Replacing residues in an antibody Fv against a Rhizobium DUF982 protein

The target is a DUF982 domain-containing protein from Rhizobium, possibly a single domain of it: MLRVKRDSFGGPAGNAVPSLGEIGGRVFVLEAVATTALTRLLRHCAADGQTEHIEALRRAIERKCREANLPEAQIAAASEYAQELFKDAMERAGKTPVIGQ

The starting Fv, with heavy (HC) and light (LC) chains each numbered sequentially: VH: QVQLQHSGGGLEQPGGSLRISCAASGFPIGDYTMSWVRQAPGKGLQWVSTIRVVGGRKHYADSVRGRFTVSRDTSKNMVYLQMNSLRVEDTALYYCVKYYLGKSFWGQGTLVTVSS VL: DIQMTQSPATLSVSPGETVTLSCRASQSVYNEYAWYRHKAGQAPMILVSGASGQGSGAPARFSGSGYGTEFTLTITSLQSEDFAVYYCLQNLFSPYTFGQGTKVEVK

A model of the two together, with the target as the first chain:
């Protein structure tokens, strides 16, 4: 998905910097953890609480990207990817009845 | 440059099947959400199907669920819409759409006509 | 399913005028909405994406506003290509849904 070349960290490819395959595996796991956790969080919120959490996450991501001095194009791409994660979680949460809310 | 080339449209009978295709160039199709949108003659735009990048999930409009299947072949950089059990109301110009960063890229569309 | 209700259905205006189109979602879609312009014989063109921090690439005369259930598209200084049909879309909850369209026609 969002595959980032790691050669810029200055080490020889492989030992000091994760391979592209290793990065891909880490992204897959982080994606699964993030979407699962967010889906479960949203299922325990009313609609206005869901909005607050999503807005807070979006702002935090943009802030962190800027603190890391990412170029504007990369911040935009990261923000779009984050929105895809949010949409997946919000849709899954909306398809499961909220119990005891 | 982003380009989306359609193929596979044509005339079919009700109950028939057709596969329409969208060949992408300028980007790897597996990294982006891709959608099919159609417009029947004299009607508005109707979203048909989406294959999302996150989770690989496939989504369908109620009117086509169970009859249409969206898929992609990342090795050929293609998106497909398999249309089964066609109905007259499926007659439309079908567009393949890439959405990214607030921009959308549309192909020229392919016409599917279902009539007896 | 989320209904997107556009108003007005038709708007008769002169070139150079400023217009505002409205769209209402039947439940909150946060900022996951878009506006499209569609001229007959052409592919639709995205004008506004609520979720994007970057512009859509559309001309500056187009601006969008809204969050939750109420959205507007403002078109300043209408040009000849702006006499077309406009659609709002929610793209958060499947099935994604377009509004029924607003036709902007020359007076």
């Amino acid at each position: 998905m969002l595959r980032v070349k790691r050669d810029s960290f200055g080490g020889p490819a492989g030992n000091a910097v994760p391979s592209l395959g290793e990065i891909g595996g880490r992204v897959f796991v982080l994606e699964a953890v993030a979407t699962t956790a967010l889906t479960r969080l949203l299922r325990h919120c009313a609609a206005d609480g869901q909005t607050e959490h999503i807005e807070a996450l979006r702002r935090a991501i943009e802030r962190k990207c800027r603190e890391a001095n990412l170029p504007e194009a990369q911040i935009a791409a990261a923000s779009e990817y984050a929105q895809e994660l949010f949409k997946d979680a919000m849709e899954r949460a909306g398809k499961t009845p909220v119990i005891g809310q | 440059q982003v380009q989306l080339q359609h193929s596979g449209g044509g005339l079919e009978q009700p109950g028939g099947s057709l596969r329409i295709s969208c060949a992408a160039s300028g980007f790897p199709i597996g990294d982006y959400t891709m959608s099919w949108v159609r417009q029947a003659p004299g009607k508005g735009l109707q979203w048909v199907s989406t294959i999302r990048v996150v989770g690989g999930r496939k989504h369908y409009a109620d009117s086509v669920r169970g009859r249409f299947t969206v898929s992609r072949d990342t090795s050929k950089n293609m998106v497909y819409l398999q249309m089964n059990s066609l109905r007259v109301e499926d007659t439309a110009l079908y567009y393949c759409v890439k959405y990214y960063l607030g921009k959308s890229f549309w192909g020229q569309g392919t016409l599917v006509t279902v009539s007896s | 399913d989320i209904q997107m209700t556009q108003s007005p259905a038709t708007l008769s205006v002169s070139p150079g005028e400023t217009v505002t189109l409205s769209c209402r979602a039947s439940q909150s879609v946060y900022n996951e909405y878009a506006w499209y312009r569609h001229k007959a014989g052409q592919a639709p063109m995205i004008l506004v994406s609520g979720a994007s921090g970057q512009g859509s690439g559309a001309p500056a005369r187009f601006s969008g506003s809204g969050y939750g259930t109420e959205f507007t598209l403002t078109i300043t200084s209408l040009q000849s290509e702006d006499f077309a049909v406009y659609y709002c879309l929610q793209n958060l909850f499947s099935p994604y849904t377009f509004g029924q369209g607003t036709k902007v026609e020359v007076k």

Nothing here was measured: every structure and every effect on binding comes from computational prediction.

Step 1. The predicted effect of HC p.Arg52Lys/LC p.Glu32Asp is reduced target engagement relative to the reference, which for now is the starting design. Both replacements keep their charge on a smaller side chain, the first in CDR-H2 and the second in CDR-L1. Neither design can be placed on the target with confidence, so no contacts explain the decline, and neither replacement can be blamed alone. Both are dropped.

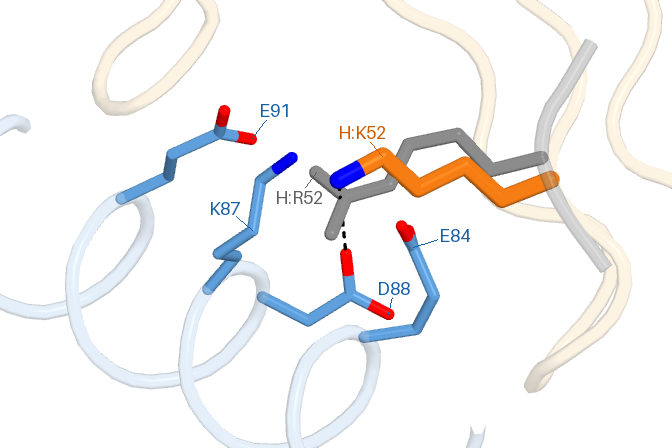
HC p.Arg52Lys near target Glu84, Lys87, Asp88 and Glu91, with the old side chain in gray, the new one in orange and target residues in blue. Dashes in these pictures mark polar contacts in a single prediction; the text counts only contacts that most of the models share.

Step 2. With LC p.Glu32Gln, predicted binding goes up. This CDR-L1 replacement swaps a carboxylate for a neutral amide of nearly the same size. A credible pose now appears, in which LC Gln32 rests against target Gln83 and forms a hydrogen bond with target Lys87. The surrounding target surface is rich in acids, including Glu80, Glu84, Asp88 and Glu91, so shedding a negative charge may ease the approach while preserving reach. This variant becomes the reference.

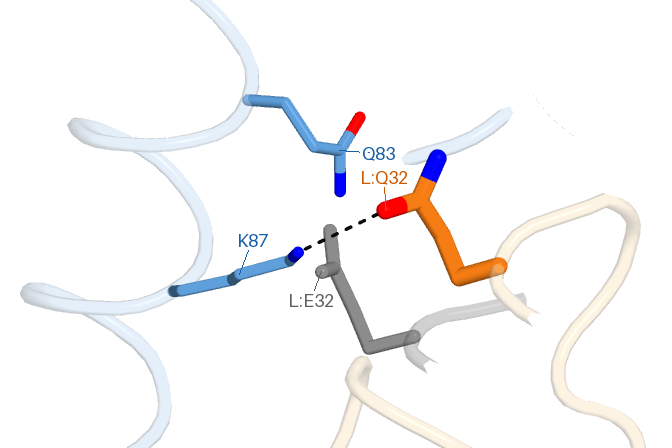
LC p.Glu32Gln beside target Gln83 and Lys87.

Step 3. The HC p.Tyr99Phe variant looks, in the prediction, like a worse binder than the reference. HC Tyr99 in CDR-H3 only grazes target Glu80, yet removing its hydroxyl leaves the pose uncertain. A polar tip may suit this spot near an acid better than a bare ring, though so faint a contact is thin evidence. Tyrosine stays.

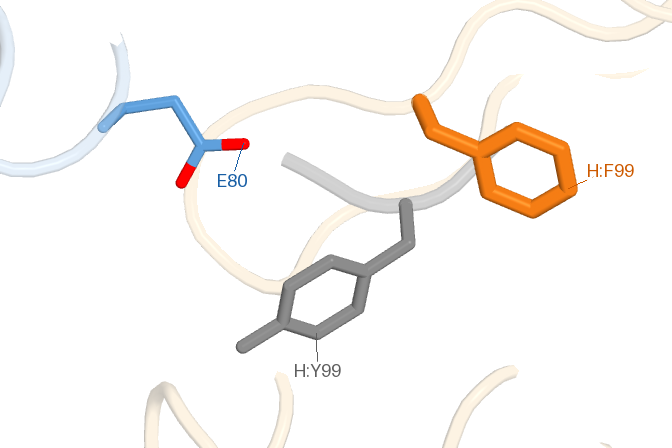
HC p.Tyr99Phe beside target Glu80.

Step 4. LC p.Leu92Pro is predicted to make binding much weaker. LC Leu92 in CDR-L3 lies against target Met90, a natural pairing of hydrophobic side chains, whereas the proline variant has no reliable placement. Proline has less reach, lacks a backbone NH and restricts the loop's shape, so it probably disturbs both this packing and the neighboring residues. The replacement is discarded.

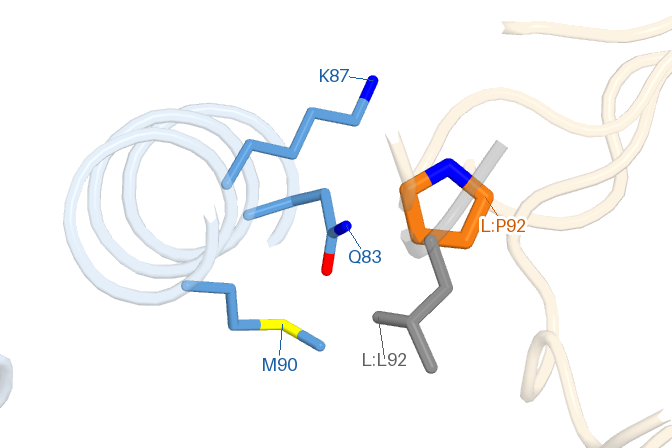
LC p.Leu92Pro with target Gln83, Lys87 and Met90.

Step 5. Under LC p.Ser94Ala, the computed affinity moves downward. LC Ser94, also in CDR-L3, makes only glancing contact with target Glu91, and with alanine the binding mode becomes unclear. The hydroxyl may support the loop or suit the charged surroundings, but the contacts do not settle this. The reference keeps serine.

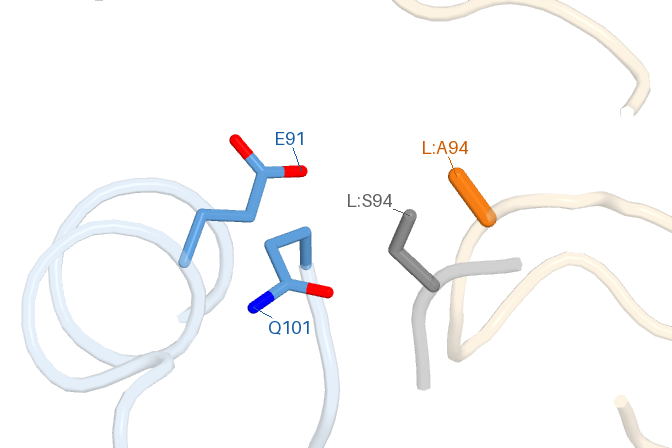
LC p.Ser94Ala with target Glu91 and Gln101.

Step 6. When LC p.Tyr96Phe modifies the binder, its predicted affinity falls sharply. LC Tyr96, at the end of CDR-L3, just brushes target Lys87, and the phenylalanine variant finds no dependable pose. That light contact does not account for so large a loss. The hydroxyl might help organize the loops where HC and LC meet, and it is retained.

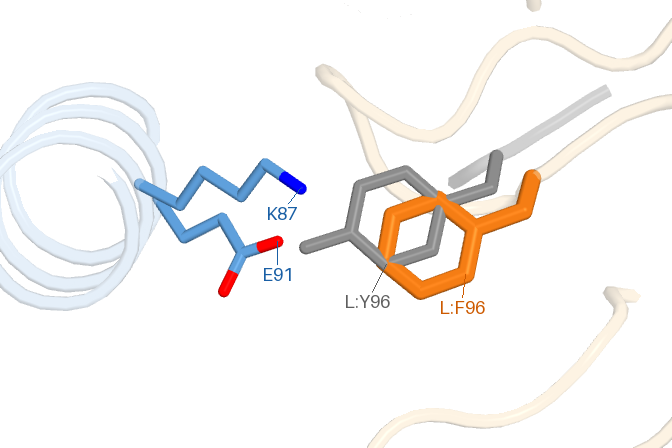
LC p.Tyr96Phe with target Lys87 and Glu91.

Step 7. The modelled effect of HC p.Tyr99Arg leaves target engagement comparable to the reference. Where tyrosine skims target Glu80, arginine makes no lasting contact, despite its complementary charge. Elsewhere, LC Tyr30 loses its packing on target Glu55, and LC Tyr67 its hydrogen bonds to target Glu55 and Arg59, which suggests these contacts are dispensable. Together with step 3, this hints that HC position 99 accepts a polar tip more readily than a purely hydrophobic one. The reference is unchanged.

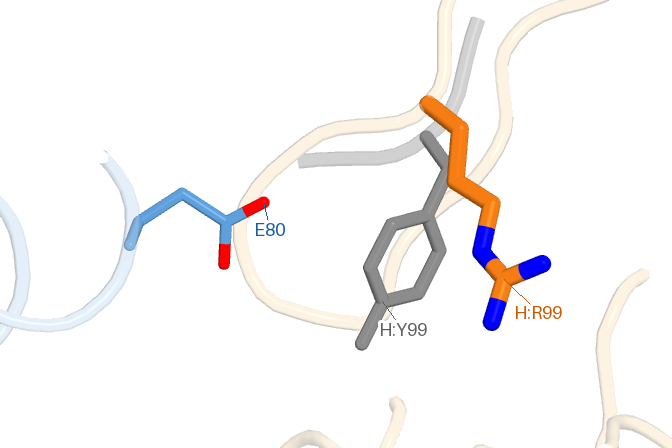
HC p.Tyr99Arg beside target Glu80.

Step 8. With HC p.Arg52Lys/HC p.Tyr100Lys, predicted binding goes down. In the reference, HC Arg52 forms a salt bridge with target Glu84 and lies along target Lys87 and Asp88, while HC Tyr100 in CDR-H3 leans on target Glu80. The double variant has no well-defined pose. Adding positive charge near an acidic surface is apparently not sufficient, although the two effects cannot be separated. Neither replacement is kept.

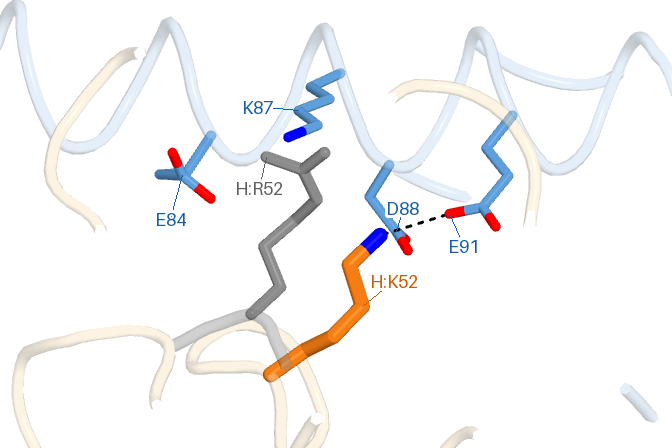
HC p.Arg52Lys amid target Glu84, Lys87, Asp88 and Glu91.

Step 9. The HC p.Val54Tyr variant is predicted to be a far worse binder than the reference. HC Val54 in CDR-H2 nestles among target Tyr81, Glu84, Leu85 and Asp88, on successive turns of a helix. With tyrosine, the Fv can no longer be positioned convincingly. The likely reason is that a compact hydrophobic group fits this niche and a large ring crowds it. Valine remains.

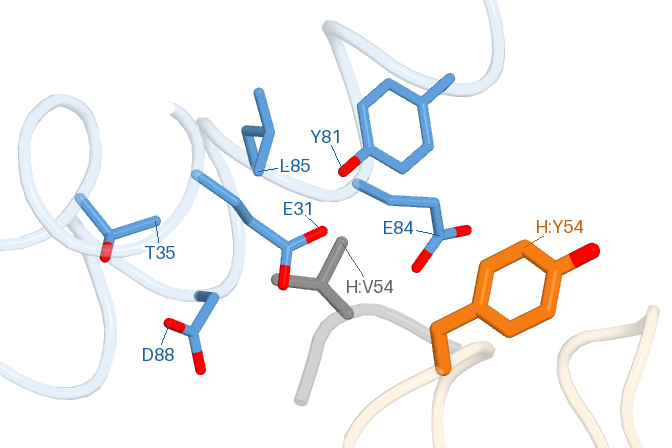
HC p.Val54Tyr, laid onto the earlier design's pose, with target Glu31, Thr35, Tyr81, Glu84, Leu85 and Asp88.

Step 10. LC p.Gln32Thr makes modelled binding weaker. Glutamine contacts target Gln83 and hydrogen-bonds to target Lys87, while threonine leaves the pose unresolved. Threonine is also neutral and polar, but it is short and branched, and probably cannot span the gap. Removing the original charge thus seems to help only if reach is preserved. Glutamine is retained.

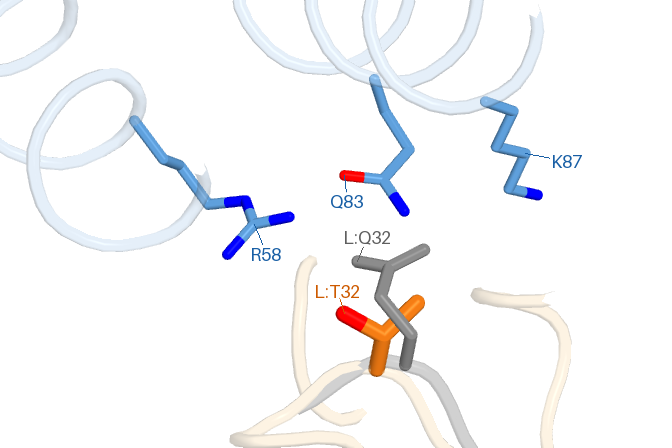
LC p.Gln32Thr with target Arg58, Gln83 and Lys87.

Step 11. Under HC p.Gly55Leu, the expected affinity moves upward. Glycine at this CDR-H2 position scarcely reaches target Glu31. Leucine packs against target Phe28, Glu31 and Ala32 and adds a backbone hydrogen bond to Glu31, plausibly covering a partly hydrophobic helical patch that was left unused. HC Arg52 gains a hydrogen bond to the backbone of target Glu84, and LC Phe93 and Ser94 engage target Glu91. The contacts of LC Tyr30 with target Glu55 and of LC Tyr67 with target Arg59 disappear. This variant is the new reference.

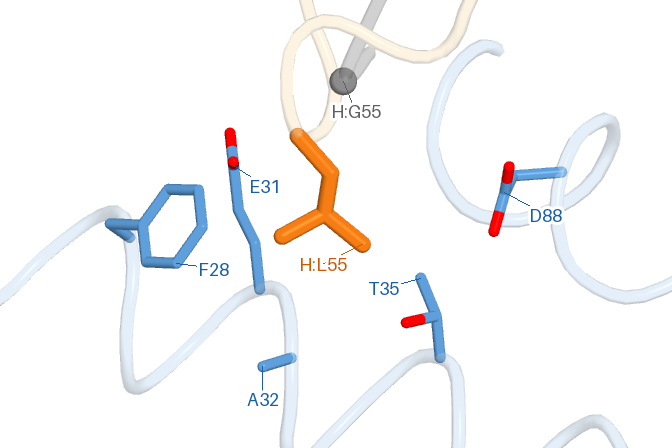
HC p.Gly55Leu with target Phe28, Glu31, Ala32, Thr35 and Asp88.

Step 12. When HC p.Tyr100Gly/LC p.Asn91Asp modifies the binder, its predicted affinity rises. In CDR-L3, LC Asp91 keeps the backbone hydrogen bond that asparagine makes to target Lys87 and adds a salt bridge to it. In CDR-H3, HC Gly100 gives up most of the tyrosine's contact with target Glu80. LC Leu92 gains packing on target Met90 and Glu91, and framework residue LC Tyr67 a hydrogen bond to target Thr51. Meanwhile, HC Arg52 loses a salt bridge to target Glu91, and LC Phe93 leaves target Met90. The new charge pair is an appealing explanation, but glycine may also let the loops settle, and neither replacement is tested alone. Both enter the reference.

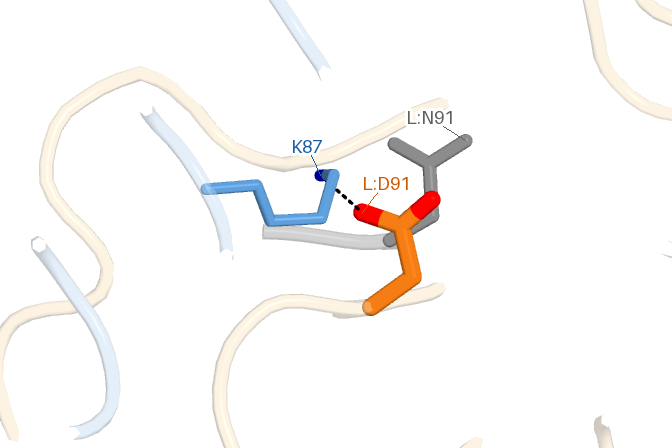
LC p.Asn91Asp beside target Lys87.

Step 13. The predicted effect of HC p.Arg52Lys is greatly reduced target engagement relative to the reference. Arginine bridges to target Glu84 and lies against target Lys87, whereas lysine pairs with target Asp88 and Glu91 instead. HC Thr33 trades its hydrogen bond to target Glu84 for simple packing, HC Leu55 leaves target Ala32, and HC Arg57 stops packing on target Asp88. New contacts from HC Asp31 and Tyr32 to target Ala77 do not compensate. Arginine's broad guanidinium group seems to hold CDR-H2 in register in a way that charge alone cannot, which also fits steps 1 and 8. Arginine stays.

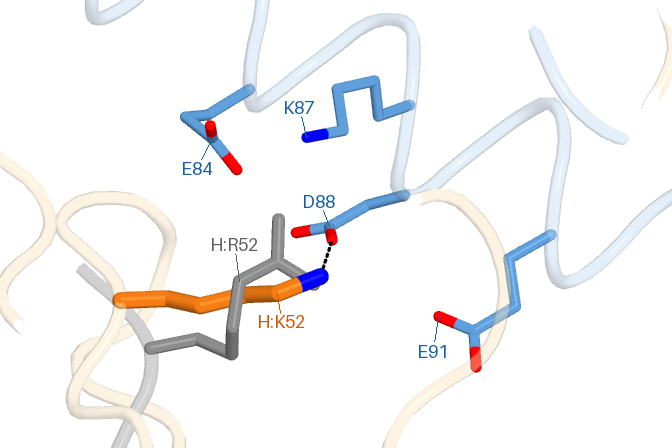
HC p.Arg52Lys among target Glu84, Lys87, Asp88 and Glu91.

Step 14. With LC p.Ala51Val, predicted binding stays about where it is. Alanine in CDR-L2 has no persistent target contact, while valine reaches target Gln83. HC Leu101 also gains packing on target Ser79 and Gln83, and LC Gln32 a hydrogen bond to the latter. These extra contacts bring no clear benefit, perhaps because this polar patch offers little hydrophobic surface to bury. The replacement is not carried forward.

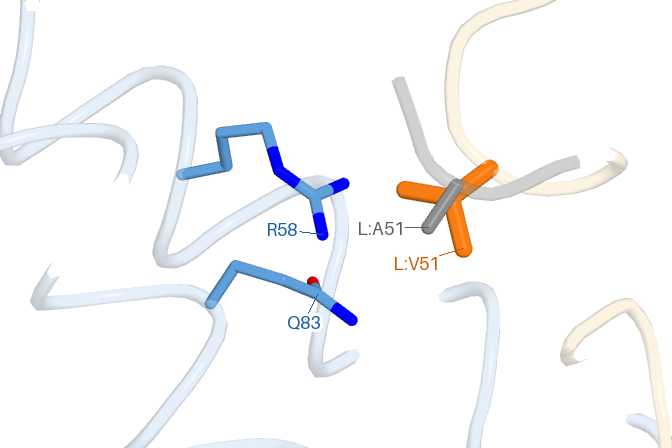
LC p.Ala51Val with target Arg58 and Gln83.

Step 15. The HC p.Tyr99Phe/LC p.Phe93Tyr variant is modelled as a worse binder than the reference. HC Phe99 loses the tyrosine's faint contact with target Glu80, while LC Tyr93 in CDR-L3 covers target Glu91 and Gly94 just as phenylalanine does. HC Leu101 gains contact with target Ser79 and Gln83, and LC Gln32 shifts its hydrogen bond from target Lys87 to Gln83. The decline echoes step 3, but the LC replacement may contribute too. Both are set aside.

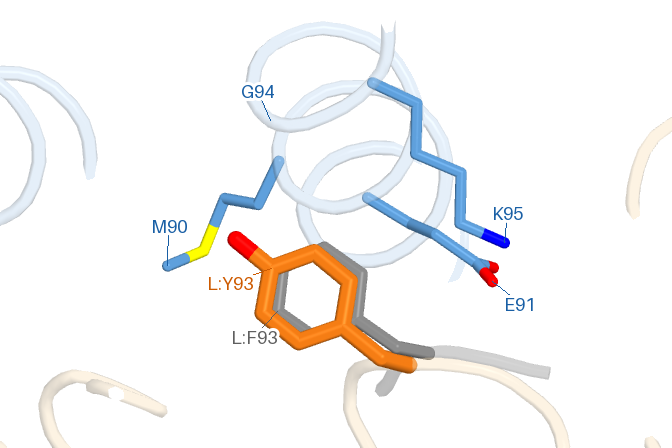
LC p.Phe93Tyr with target Met90, Glu91, Gly94 and Lys95.

The best design is the reference from step 12, carrying HC p.Gly55Leu/HC p.Tyr100Gly/LC p.Glu32Gln/LC p.Asn91Asp. It is predicted to bind far better than the starting design, with moderate confidence in the interface.

Its sequence is: VH: QVQLQHSGGGLEQPGGSLRISCAASGFPIGDYTMSWVRQAPGKGLQWVSTIRVVLGRKHYADSVRGRFTVSRDTSKNMVYLQMNSLRVEDTALYYCVKYGLGKSFWGQGTLVTVSS VL: DIQMTQSPATLSVSPGETVTLSCRASQSVYNQYAWYRHKAGQAPMILVSGASGQGSGAPARFSGSGYGTEFTLTITSLQSEDFAVYYCLQDLFSPYTFGQGTKVEVK

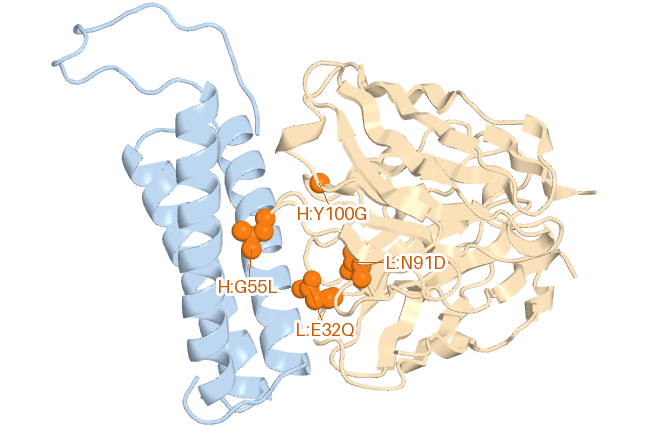
The whole final complex, with the target in pale blue, the binder in pale orange and side chains that differ from the start as orange spheres.

The predictions favor a binder that follows the target's helical face from Ala76 to Gly94 and also reaches the patch around its Phe28. In CDR-H2, they favor arginine at HC 52 for target Glu84, supported by HC Thr33 from CDR-H1. They also favor a compact hydrophobic residue at HC 54 against target Leu85, and leucine at HC 55 against target Phe28 and Ala32. HC Val53 on target Tyr81, HC Arg57 on target Asp88 and HC Leu101 on target Ala76 and Glu80 extend the interface, though these positions are untested.

On the LC side, target Lys87 is best served by a long neutral amide at LC 32 and by aspartate at LC 91, the latter assessed only together with HC Gly100. Target Met90, Glu91 and Gly94 take hydrophobic cover from LC Leu92 and Phe93. The predictions disfavor lysine at HC 52, a bulky ring at HC 54, proline at LC 92, and glutamate or a short side chain at LC 32. They also argue against simply stripping the hydroxyl from HC Tyr99, LC Ser94 or LC Tyr96, however little these side chains appear to touch the target.